# Design review: an antibody Fv against a halobacterial monooxygenase

The target, an antibiotic biosynthesis monooxygenase from Halobacteria: MIIVSNHVRIPESHAETFVQRLKTSHGIEDQPGFVELRVLRPIDADGYITMTTWESQEDYEAWKEGAAFERAHADRSAEETFAAPNEVEIHEVVVERSSD

The starting Fv: VH: QVQLVQSGAEVKKPGSSVKVSCKASGGTFSNVSVGWVRQAPGQGLEWVGSVDPDFETTNYARKFQGRVTITADKSSNIAYMELTSLRFEDTAVYYCARREVGLGGIPPPVRDDESYVWGQGTTVTVSS VL: QSALTQPPSASGSPGQSVTISCTGTYNDVRSLALISWYQQHAGKVPKLMIFEVNKRPSGVPDRFSGSKSGNTASLTVSGLQAEDEADYYCSSYDSSLGRWVFGGGTKLTVL

Computed backbone of the complex, before any changes:
Amino acid sequence: MIIVSNHVRIPESHAETFVQRLKTSHGIEDQPGFVELRVLRPIDADGYITMTTWESQEDYEAWKEGAAFERAHADRSAEETFAAPNEVEIHEVVVERSSD
Amino acid sequence: QVQLVQSGAEVKKPGSSVKVSCKASGGTFSNVSVGWVRQAPGQGLEWVGSVDPDFETTNYARKFQGRVTITADKSSNIAYMELTSLRFEDTAVYYCARREVGLGGIPPPVRDDESYVWGQGTTVTVSS
Amino acid sequence: QSALTQPPSASGSPGQSVTISCTGTYNDVRSLALISWYQQHAGKVPKLMIFEVNKRPSGVPDRFSGSKSGNTASLTVSGLQAEDEADYYCSSYDSSLGRWVFGGGTKLTVL
């Protein structure tokens, strides 16, 4: 199980719109191996994170090569929506514990 | 199902302006690009420009920069294309089209033809 | 000039198969992953026939199929029928520029 963290540097003027659009966005849930999406607002951090969890790195890499990845990035012509380029980090989940 | 309904045909004189409307029903202008595509008589499809209604960001074909303004009003679900300094060669059918788009690396859903919806077209005739 | 190149015409007899090509000037395979195909009869609005290279919307006959190889996408119409006579356009998004892109169109004639 892996977590992919996409660090998004979005101008303050676009932050509320960004959050609202991601609340209504659907589609990644249909990808093989997709587990969950979380969108993180900074409290004591630089910028937002769109965080996806995948069953395996192979599932994530297959998604990156597919039409769904291109659809996710279609119609993104200029960095006018974001203050800086996005940065992606990938981590393996080696311990998971929950209150239930 | 999402439907796009455009304003009626227009006859305009050279040098004037036209503003074509495109109203969505059965859906909203969230998570979409609204594009304008024209077709002159006997010609192919030509992209004019688009708007992302959530961010109000626009992208225009170079040929139309300086003469076209594309806007969208999410509260009314109406998009507009205004073309100024009309010429005889601007005589065409103007289509609006709606395409779902992603954000922040997250794709929109794809539900067959709901992600690729076209209006019925608006004929603009530039005539003296 | 269009960034997607189509032959200006194609033809076939009823029952034959015809393939229409769409060649990109941009070699990013991911850009071609959004290739769609539209059918347009004279005086009508374009109708989506294929999206995402090879997917068929509900109500489109299975004799319409799409594929790609390298920087070329293809629309194949099998079992050609008289009503297939129309103009066909490929379309894509250029993700680097955020632009809607259309091929120049192919007039399909059924002989």
């Amino acid at each position: 199980m892996i977590i992919v963290s996409n660090h998004v540097r979005i101008p303050e003027s676009h932050a509320e719109t960004f959050v609202q659009r991601l609340k209504t966005s659907h589609g990644i849930e249909d990808q093989p191996g997709f587990v969950e999406l979380r969108v993180l607002r900074p409290i004591d951090a630089d910028g937002y994170i769109t965080m996806t969890t995948w069953e395996s790195q192979e599932d994530y890499e297959a998604w990156k090569e597919g039409a769904a990845f291109e659809r996710a990035h279609a119609d993104r012509s200029a960095e006018e929506t974001f203050a800086a380029p996005n940065e992606v980090e990938i981590h393996e989940v080696v311990v998971e514990r929950s209150s239930d | 199902q999402v439907q796009l309904v455009q304003s009626g045909a227009e006859v305009k004189k050279p040098g004037s302006s036209v503003k074509v409307s495109c109203k969505a029903s059965g859906g909203t202008f969230s998570n979409v690009s609204v594009g304008w595509v024209r077709q002159a008589p006997g010609q192919g499809l030509e992209w004019v420009g688009s708007v992302d209604p959530d961010f109000e960001t626009t992208n225009y074909a170079r040929k139309f920069q300086g003469r076209v303004t594309i806007t969208a009003d999410k509260s009314s679900n109406i998009a507009y294309m205004e073309l100024t300094s009309l010429r005889f060669e601007d005589t065409a059918v103007y289509y609006c089209a709606r395409r779902e788009v992603g954000l922040g690396g997250i794709p929109p859903p794809v539900r067959d033809d709901e992600s690729y919806v076209w209006g019925q077209g608006t004929t603009v005739t530039v005539s003296s | 000039q269009s960034a997607l190149t189509q032959p200006p015409s194609a033809s076939g007899s009823p029952g034959q198969s015809v393939t229409i090509s769409c060649t990109g000037t941009y070699n990013d395979v991911r850009s071609l992953a959004l290739i769609s195909w539209y059918q347009q009869h004279a005086g009508k609005v374009p109708k989506l026939m294929i999206f995402e290279v090879n997917k068929r919307p509900s109500g489109v006959p299975d004799r319409f199929s799409g594929s790609k190889s390298g920087n070329t996408a293809s629309l194949t119409v099998s079992g050609l029928q008289a009503e297939d006579e129309a103009d066909y356009y490929c379309s894509s998004y250029d993700s680097s520029l955020g632009r809607w892109v259309f091929g120049g169109g192919t007039k399909l004639t059924v002989l």

The site is mostly helical. Heavy-chain CDR-H3 reaches past target Phe18 and Leu22 toward strand residues Asn6 and Thr50. CDR-H1 and CDR-H2 gather around target Arg21, while the light chain covers target Glu70 and Arg71.

Numbering is sequential along each chain, without an antibody scheme. All structures and binding effects here are computed, and none has been tested experimentally. Each round modifies the parent, the best design so far.

## The CDR-H3 tip and its surroundings

Round 1 combines heavy-chain Gly104Met with light-chain Glu52Asp. The glycine backbone hydrogen-bonds to target Asn6 and Thr50; the glutamate touches target Ala67 and forms a salt bridge with Arg71. Predicted binding after these changes is about the same, so the parent stays. Methionine reaches target Val8, Phe18, Leu22 and Phe82, and aspartate keeps the bridge. The pocket apparently has room for a flexible nonpolar side chain.

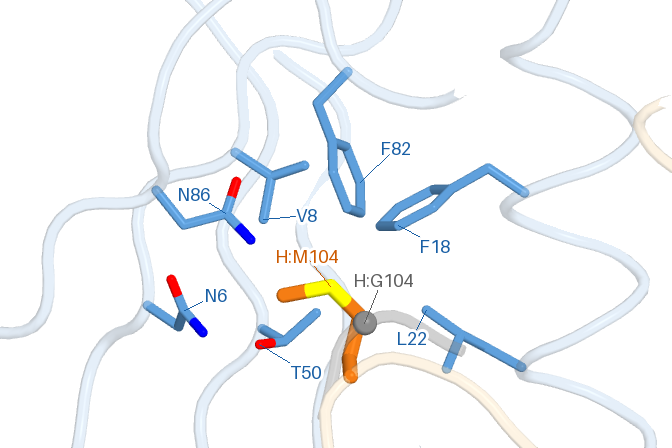
Heavy-chain Gly104Met, old residue gray and new orange, with target Val8, Phe18, Leu22 and Phe82 in blue. Only one of the repeated predictions is pictured each time, with dashes for its possible hydrogen bonds; the text counts only contacts that most of the models share.

Round 2 tries heavy-chain Thr57Asn and light-chain Arg30Asn. Threonine rests against target Glu80, and arginine pairs with target Glu70. In this variant, the modeled interaction is roughly preserved, and the parent stays. Heavy-chain Asn57 bonds to the target Ser77 backbone, perhaps offsetting the lost salt bridge.

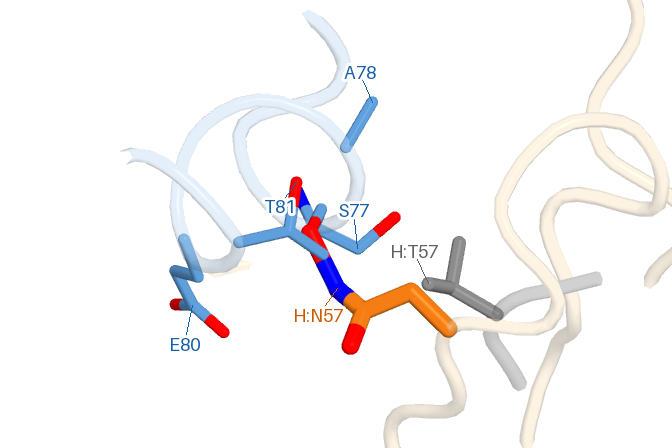
Heavy-chain Thr57Asn beside target Ser77, Glu80 and Thr81.

Round 3 makes heavy-chain Gly104Ser with light-chain Ile35Leu and Tyr93Met. Glycine bonds to target Asn6 and Thr50, tyrosine touches target Ala74, and isoleucine has no consistent contact. Put simply, these changes are predicted to make the binder stick more tightly, and all three carry forward. Serine keeps the backbone bond to Asn6, methionine still meets Ala74, and leucine stays off the interface. Heavy-chain Asn31 and Thr57 gain hydrogen bonds to target Ser25 and Ser77, respectively, suggesting a subtle reseating that no single change can claim.

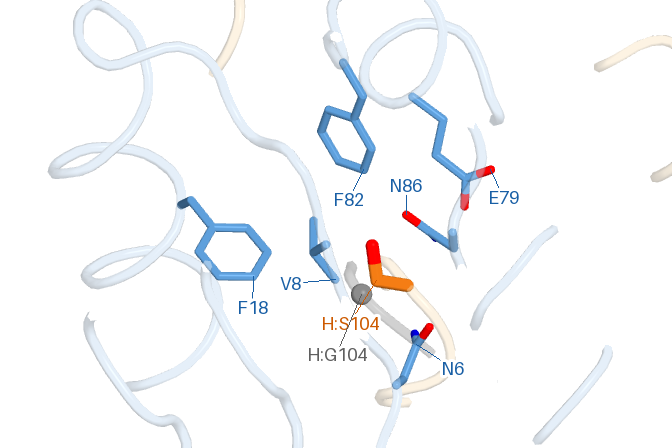
Heavy-chain Gly104Ser among target Asn6, Val8, Phe18 and Glu79.

Round 4 introduces heavy-chain Tyr116Ile and light-chain Val29Pro, at positions without consistent target contact. I'd call the pair a predicted winner for binding, and it joins the parent. Neither new residue engages the target. Light-chain Leu34 gains target Ala67 while some heavy-chain contacts lapse, including the bond to target Ser25. The contacts do not explain the gain.

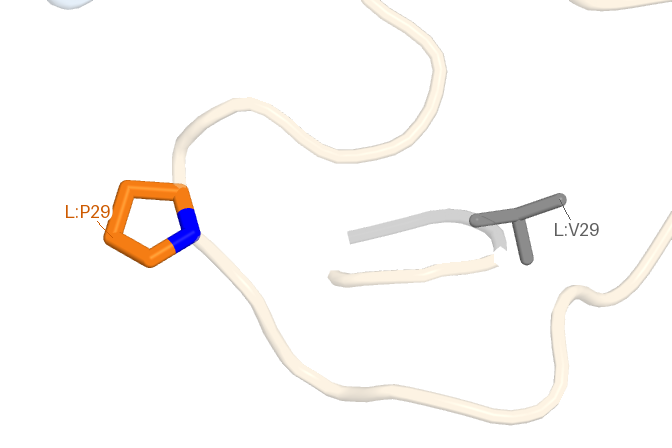
Light-chain Val29Pro, with the old binder laid onto the new pose and no target residue near enough to draw.

## The nonpolar contacts and their neighbors

Round 5 pairs heavy-chain Pro107Val with light-chain Ser95Leu. Proline lies against target Gly27, Ile28, Ala68 and Ala72 and shares a backbone bond with His26; serine bonds to target Glu70 and Arg76. Predicted binding after these changes is much weaker. The pose shifts, valine moves to target Leu22 and Ser25, and leucine only grazes the surface. Losing both a rigid ring and a hydroxyl may unseat the loops.

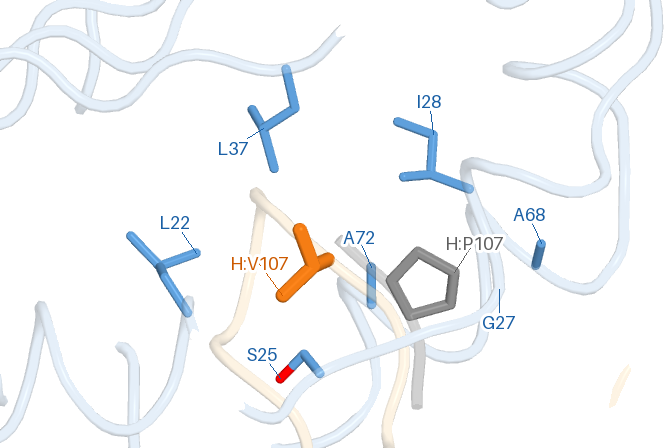
Heavy-chain Pro107Val with target Leu22, Ser25, Ile28 and Ala72.

Round 6 makes heavy-chain Phe55His and Leu103Gly. Phenylalanine covers target His14, Thr17, Arg21 and Ala78, while leucine meets target Phe18 and Arg21. In this variant, the predicted interaction is greatly weakened. No reliable pose emerges, but stripping nonpolar surface from around Arg21 is a plausible cause.

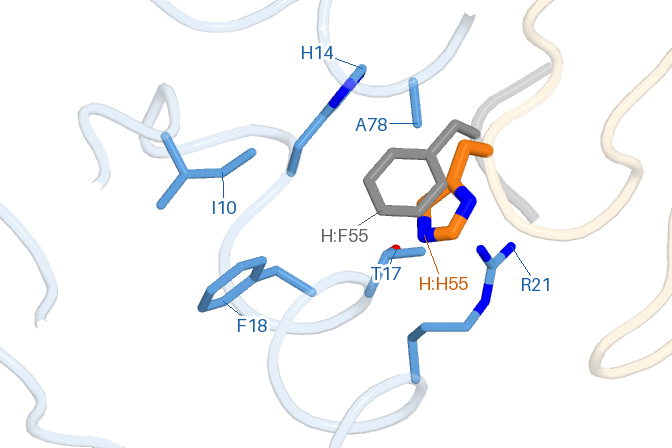
Heavy-chain Phe55His, laid onto the parent's pose, near target His14, Thr17 and Arg21.

Round 7 tests heavy-chain Thr58Ile and light-chain Leu34Ala. Threonine grazes target Ser77, and leucine spans target Ala67, Glu70 and Arg71. Put simply, the pair is expected to make the binder stick far less tightly. Isoleucine finds no lasting contact, and alanine scarcely reaches Glu70. A methyl group is probably too short to cover the aliphatic stems of these charged residues.

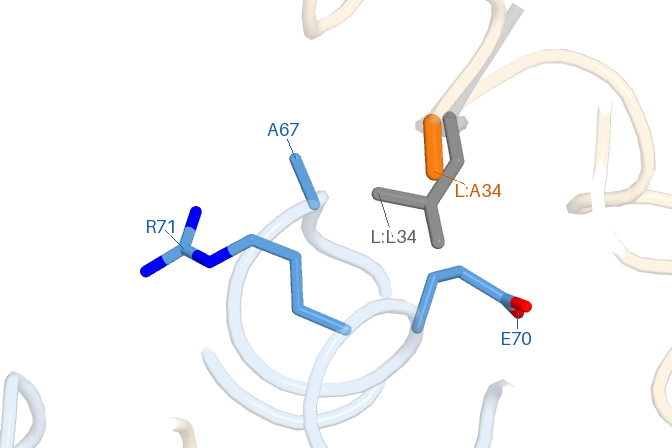
Light-chain Leu34Ala facing target Ala67, Glu70 and Arg71.

Round 8 combines heavy-chain Phe55Leu with light-chain Leu34Thr, replacing the ring against target His14 and Arg21 and the leucine across target Glu70 and Arg71. I'd call this a loser for predicted binding, by a wide margin. The complex cannot be placed with confidence. Smaller side chains may loosen both patches at once.

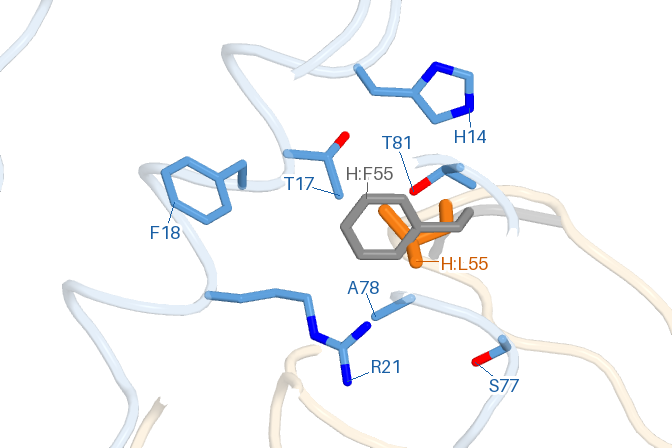
Heavy-chain Phe55Leu with target His14, Thr17, Arg21 and Ala78.

Round 9 makes light-chain Glu52Pro, Ser95Ala and Gly98Tyr. Glutamate pairs with target Arg71, serine bonds to target Glu70 and Arg76, and glycine skims target Ala74 through Arg76. Computed binding after these changes is much weaker. In a shifted pose, proline meets target Phe69, alanine meets Ala72, and tyrosine meets Arg76 and Glu80. This packing seemingly cannot replace the lost polar links.

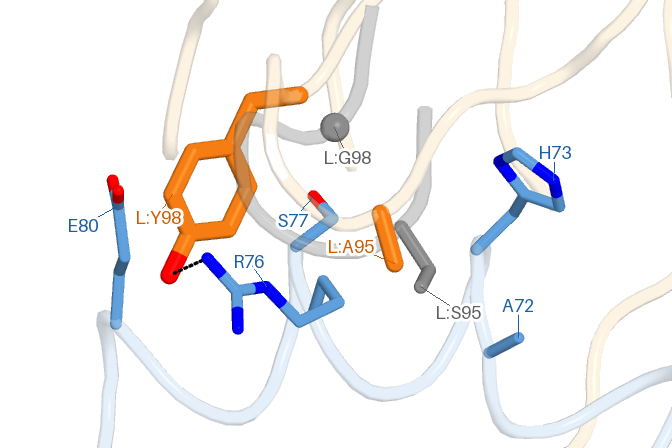
Light-chain Gly98Tyr and Ser95Ala near target Ala72, Arg76 and Glu80, with the old binder laid onto the new pose.

Round 10 joins heavy-chain Phe55Leu to heavy-chain Gly105Tyr. The ring lies along target His14, Thr17 and Arg21, and the glycine backbone bonds to target His73. In this variant, the modeled interaction is sharply weakened. There is no trustworthy pose; tyrosine may crowd the loop tip, though the missing phenylalanine could also be responsible.

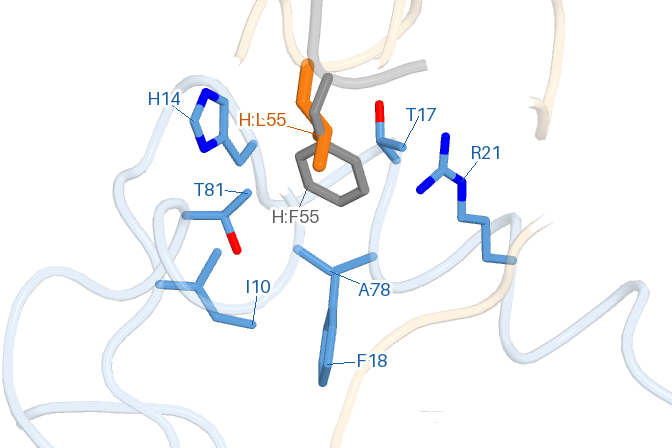
Heavy-chain Phe55Leu near target Ile10, His14, Phe18 and Arg21.

## The target's Glu70 to Ala78 stretch and the adjoining pocket

Round 11 tries heavy-chain Ser33Leu and Ser104Gln. The first serine hydrogen-bonds to target Asp75; the second sits loosely by target Asn6 and Phe18. Put simply, the changes make the modeled binder hold far less tightly. Leucine only brushes Asp75, while glutamine touches target His73 and Phe82 and bonds to Asn86. Denying the carboxylate its hydroxyl partner may outweigh those additions.

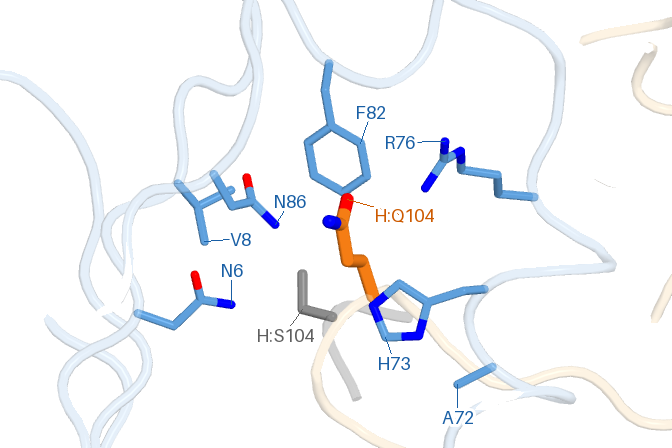
Heavy-chain Ser104Gln among target His73, Phe82 and Asn86.

Round 12 combines the light-chain reversion Met93Tyr with light-chain Ser95Glu. Methionine touches target Ala74, and serine bonds to target Glu70 and Arg76. I'd call the combination a heavy loser for predicted binding. No dependable pose results. Since the starting design accommodates tyrosine, repulsion between the new glutamate and Glu70 is a reasonable suspect.

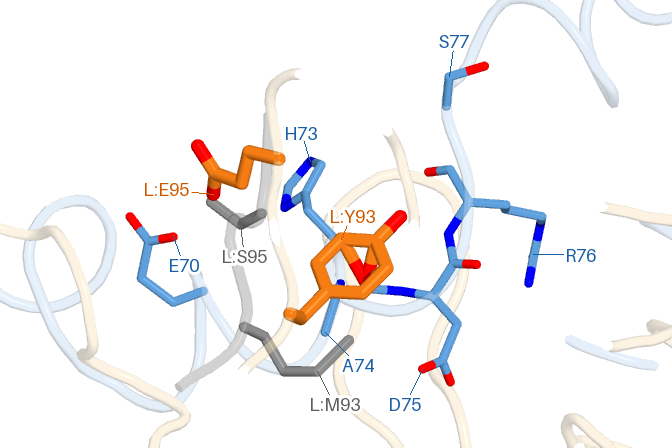
Light-chain Ser95Glu and Met93Tyr beside target Glu70, Ala74 and Arg76.

Round 13 makes heavy-chain Leu103Ile and Pro108Gln. Leucine contacts target Phe18 and Arg21, and proline rests on target Arg71. Predicted binding after these changes is far weaker. The pose shifts: isoleucine adds target Leu22 and Ala78, glutamine moves to target Ala72, and heavy-chain Ser33 loses target Asp75. Altered branching and a freer backbone may reshape the loop at its neighbors' expense.

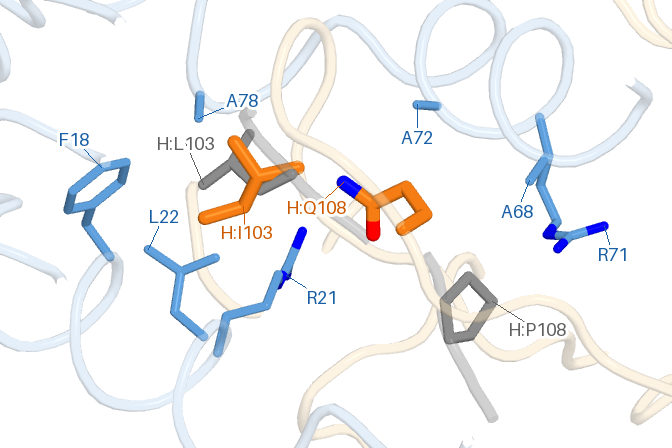
Heavy-chain Leu103Ile and Pro108Gln with target Phe18, Arg21, Arg71 and Ala72.

Round 14 introduces heavy-chain Ser50Leu, Asp52Asn and Pro108Val. Serine grazes target Asp75, aspartate pairs with target Arg21, and proline touches target Arg71. In this variant, the computed interaction is greatly weakened. Leucine and asparagine both engage Asp75 and valine keeps Arg71, but heavy-chain Gly105 and Ile106 lose contacts. The missing salt bridge and a disturbed CDR-H3 could each contribute.

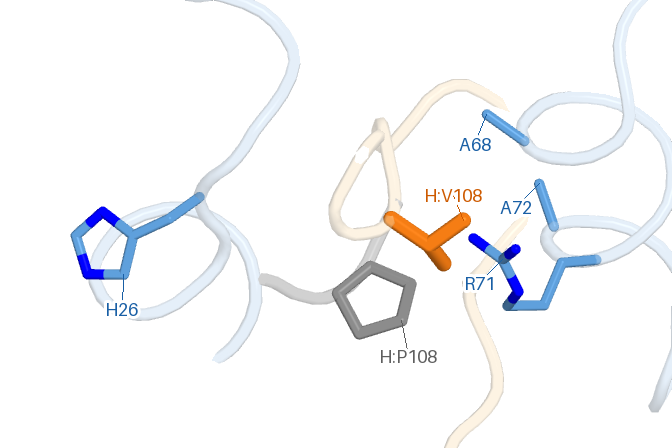
Heavy-chain Pro108Val near target His26, Ala68, Arg71 and Ala72.

Round 15 tests heavy-chain Ser33Phe and Gly105Ser. Serine bonds to target Asp75, and the glycine backbone to target His73. Put simply, the pair is predicted to make the binder stick much less tightly. Its placement is uncertain. A ring probably suits Asp75 poorly, and the loop tip may need glycine's small size or backbone freedom.

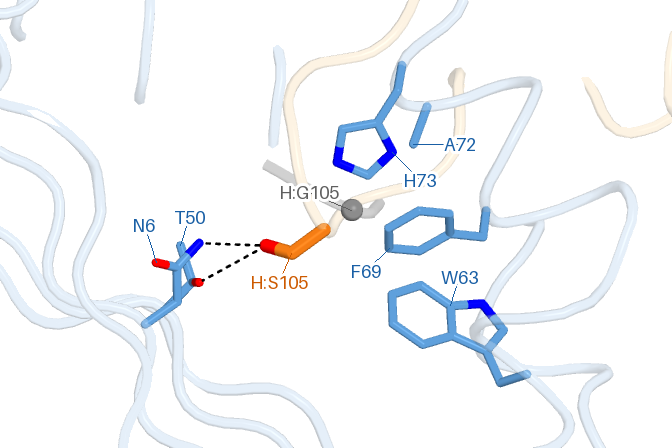
Heavy-chain Gly105Ser among target Asn6, Thr50, Trp63 and His73.

Round 16 pairs heavy-chain Ser104Asp with light-chain Ser95Tyr. The former serine lightly touches target Asn6, Val8 and Phe18; the latter bonds to target Glu70 and Arg76. I'd call this a decided loser for predicted binding, far behind the parent. Aspartate bonds to target Asn6, Thr50 and Asn86, while tyrosine keeps the backbone bond to Arg76 but loses the bond to Glu70. Burying charge in a partly nonpolar pocket may cost more than new hydrogen bonds repay.

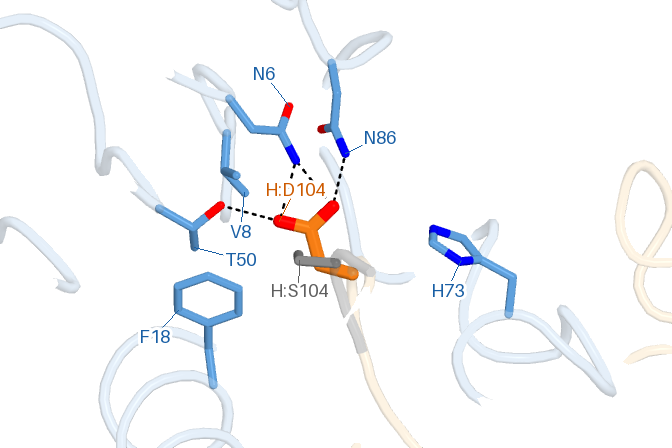
Heavy-chain Ser104Asp with target Asn6, Thr50 and Asn86.

## The Arg21 and Glu70 flanks of the target

Round 17 makes heavy-chain Asn31Asp and Phe55His with light-chain Arg30His. Asparagine bonds to target Arg21 and Thr24, phenylalanine covers the same helix, and arginine touches target Glu65 and Glu70. Expected binding after these changes is much weaker. No convincing pose appears, as in every round that replaces this phenylalanine, which implicates the ring without isolating it.

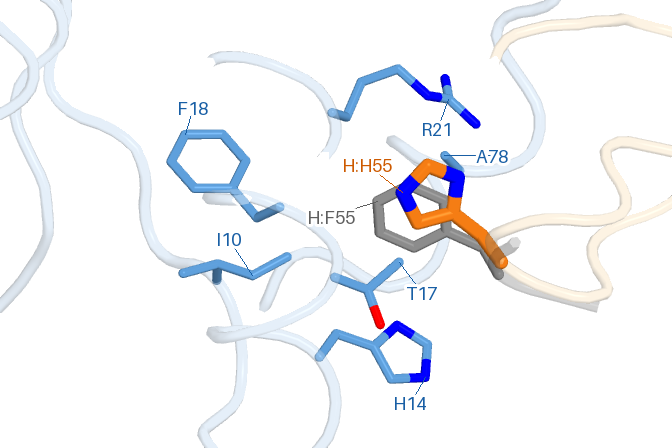
Heavy-chain Phe55His, laid onto the parent's pose, beside target His14, Phe18 and Arg21.

Round 18 tries light-chain Ser95Leu and Ser96Gly. The first serine bonds to target Glu70 and Arg76, and the second skims Arg76. In this variant, the predicted interaction is weakened. Leucine leans on Glu70 with neither hydrogen bond, and glycine makes no lasting contact. Those lost bonds probably contribute to the decline.

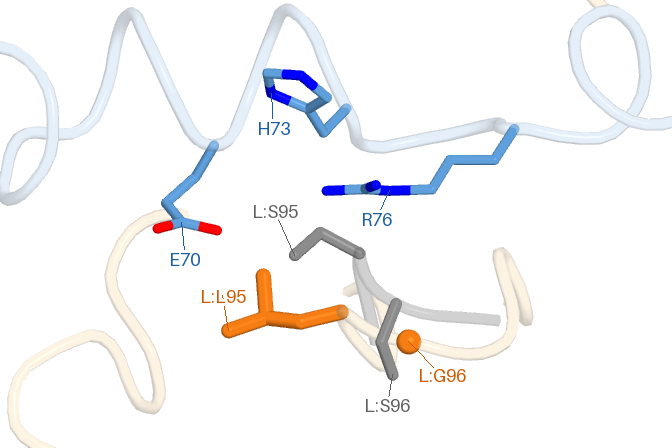
Light-chain Ser95Leu and Ser96Gly near target Glu70, His73 and Arg76.

## What the site asks of a binder

The best design overall is the one from round 4: VH: QVQLVQSGAEVKKPGSSVKVSCKASGGTFSNVSVGWVRQAPGQGLEWVGSVDPDFETTNYARKFQGRVTITADKSSNIAYMELTSLRFEDTAVYYCARREVGLSGIPPPVRDDESIVWGQGTTVTVSS VL: QSALTQPPSASGSPGQSVTISCTGTYNDPRSLALLSWYQQHAGKVPKLMIFEVNKRPSGVPDRFSGSKSGNTASLTVSGLQAEDEADYYCSSMDSSLGRWVFGGGTKLTVL

It carries heavy-chain Gly104Ser and Tyr116Ile with light-chain Val29Pro, Ile35Leu and Tyr93Met. Its predicted binding is far better than the starting design's, with moderate confidence in the interface.

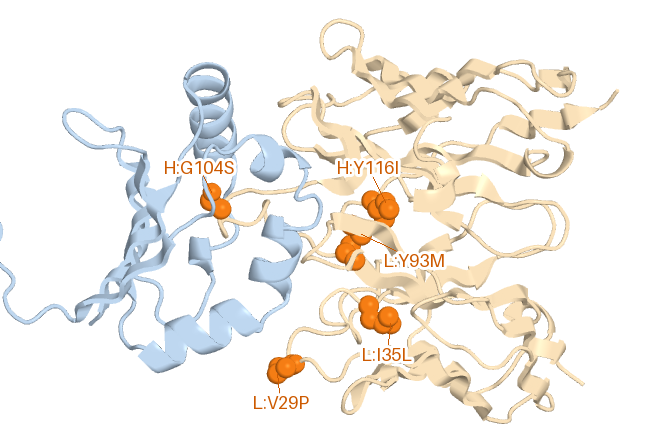
The whole final complex, target pale blue and binder pale orange, with side chains that differ from the start as orange spheres.

Around target Arg21, the predictions favor nonpolar cover from heavy-chain Phe55 and Leu103, negative charge from heavy-chain Asp52 and Asp54, and hydrogen bonding from heavy-chain Asn31. In CDR-H3 they favor a flexible Gly105, a nonpolar Ile106 and rigid Pro107 and Pro108. Heavy-chain position 104 accepts serine and appears to tolerate methionine.

On the other flank, they favor light-chain Leu34 across the target helix, an acidic light-chain residue 52 for target Arg71, and small hydroxyl side chains at light-chain 95 and heavy-chain 33, facing target Glu70 and Asp75 respectively.

They argue against shrinking the nonpolar anchors, replacing those two serines, or putting charge into the pocket. Extra contacts alone are a poor guide, and positions outside the interface deserve attention. Because every round bundles changes, each single-residue preference remains an inference.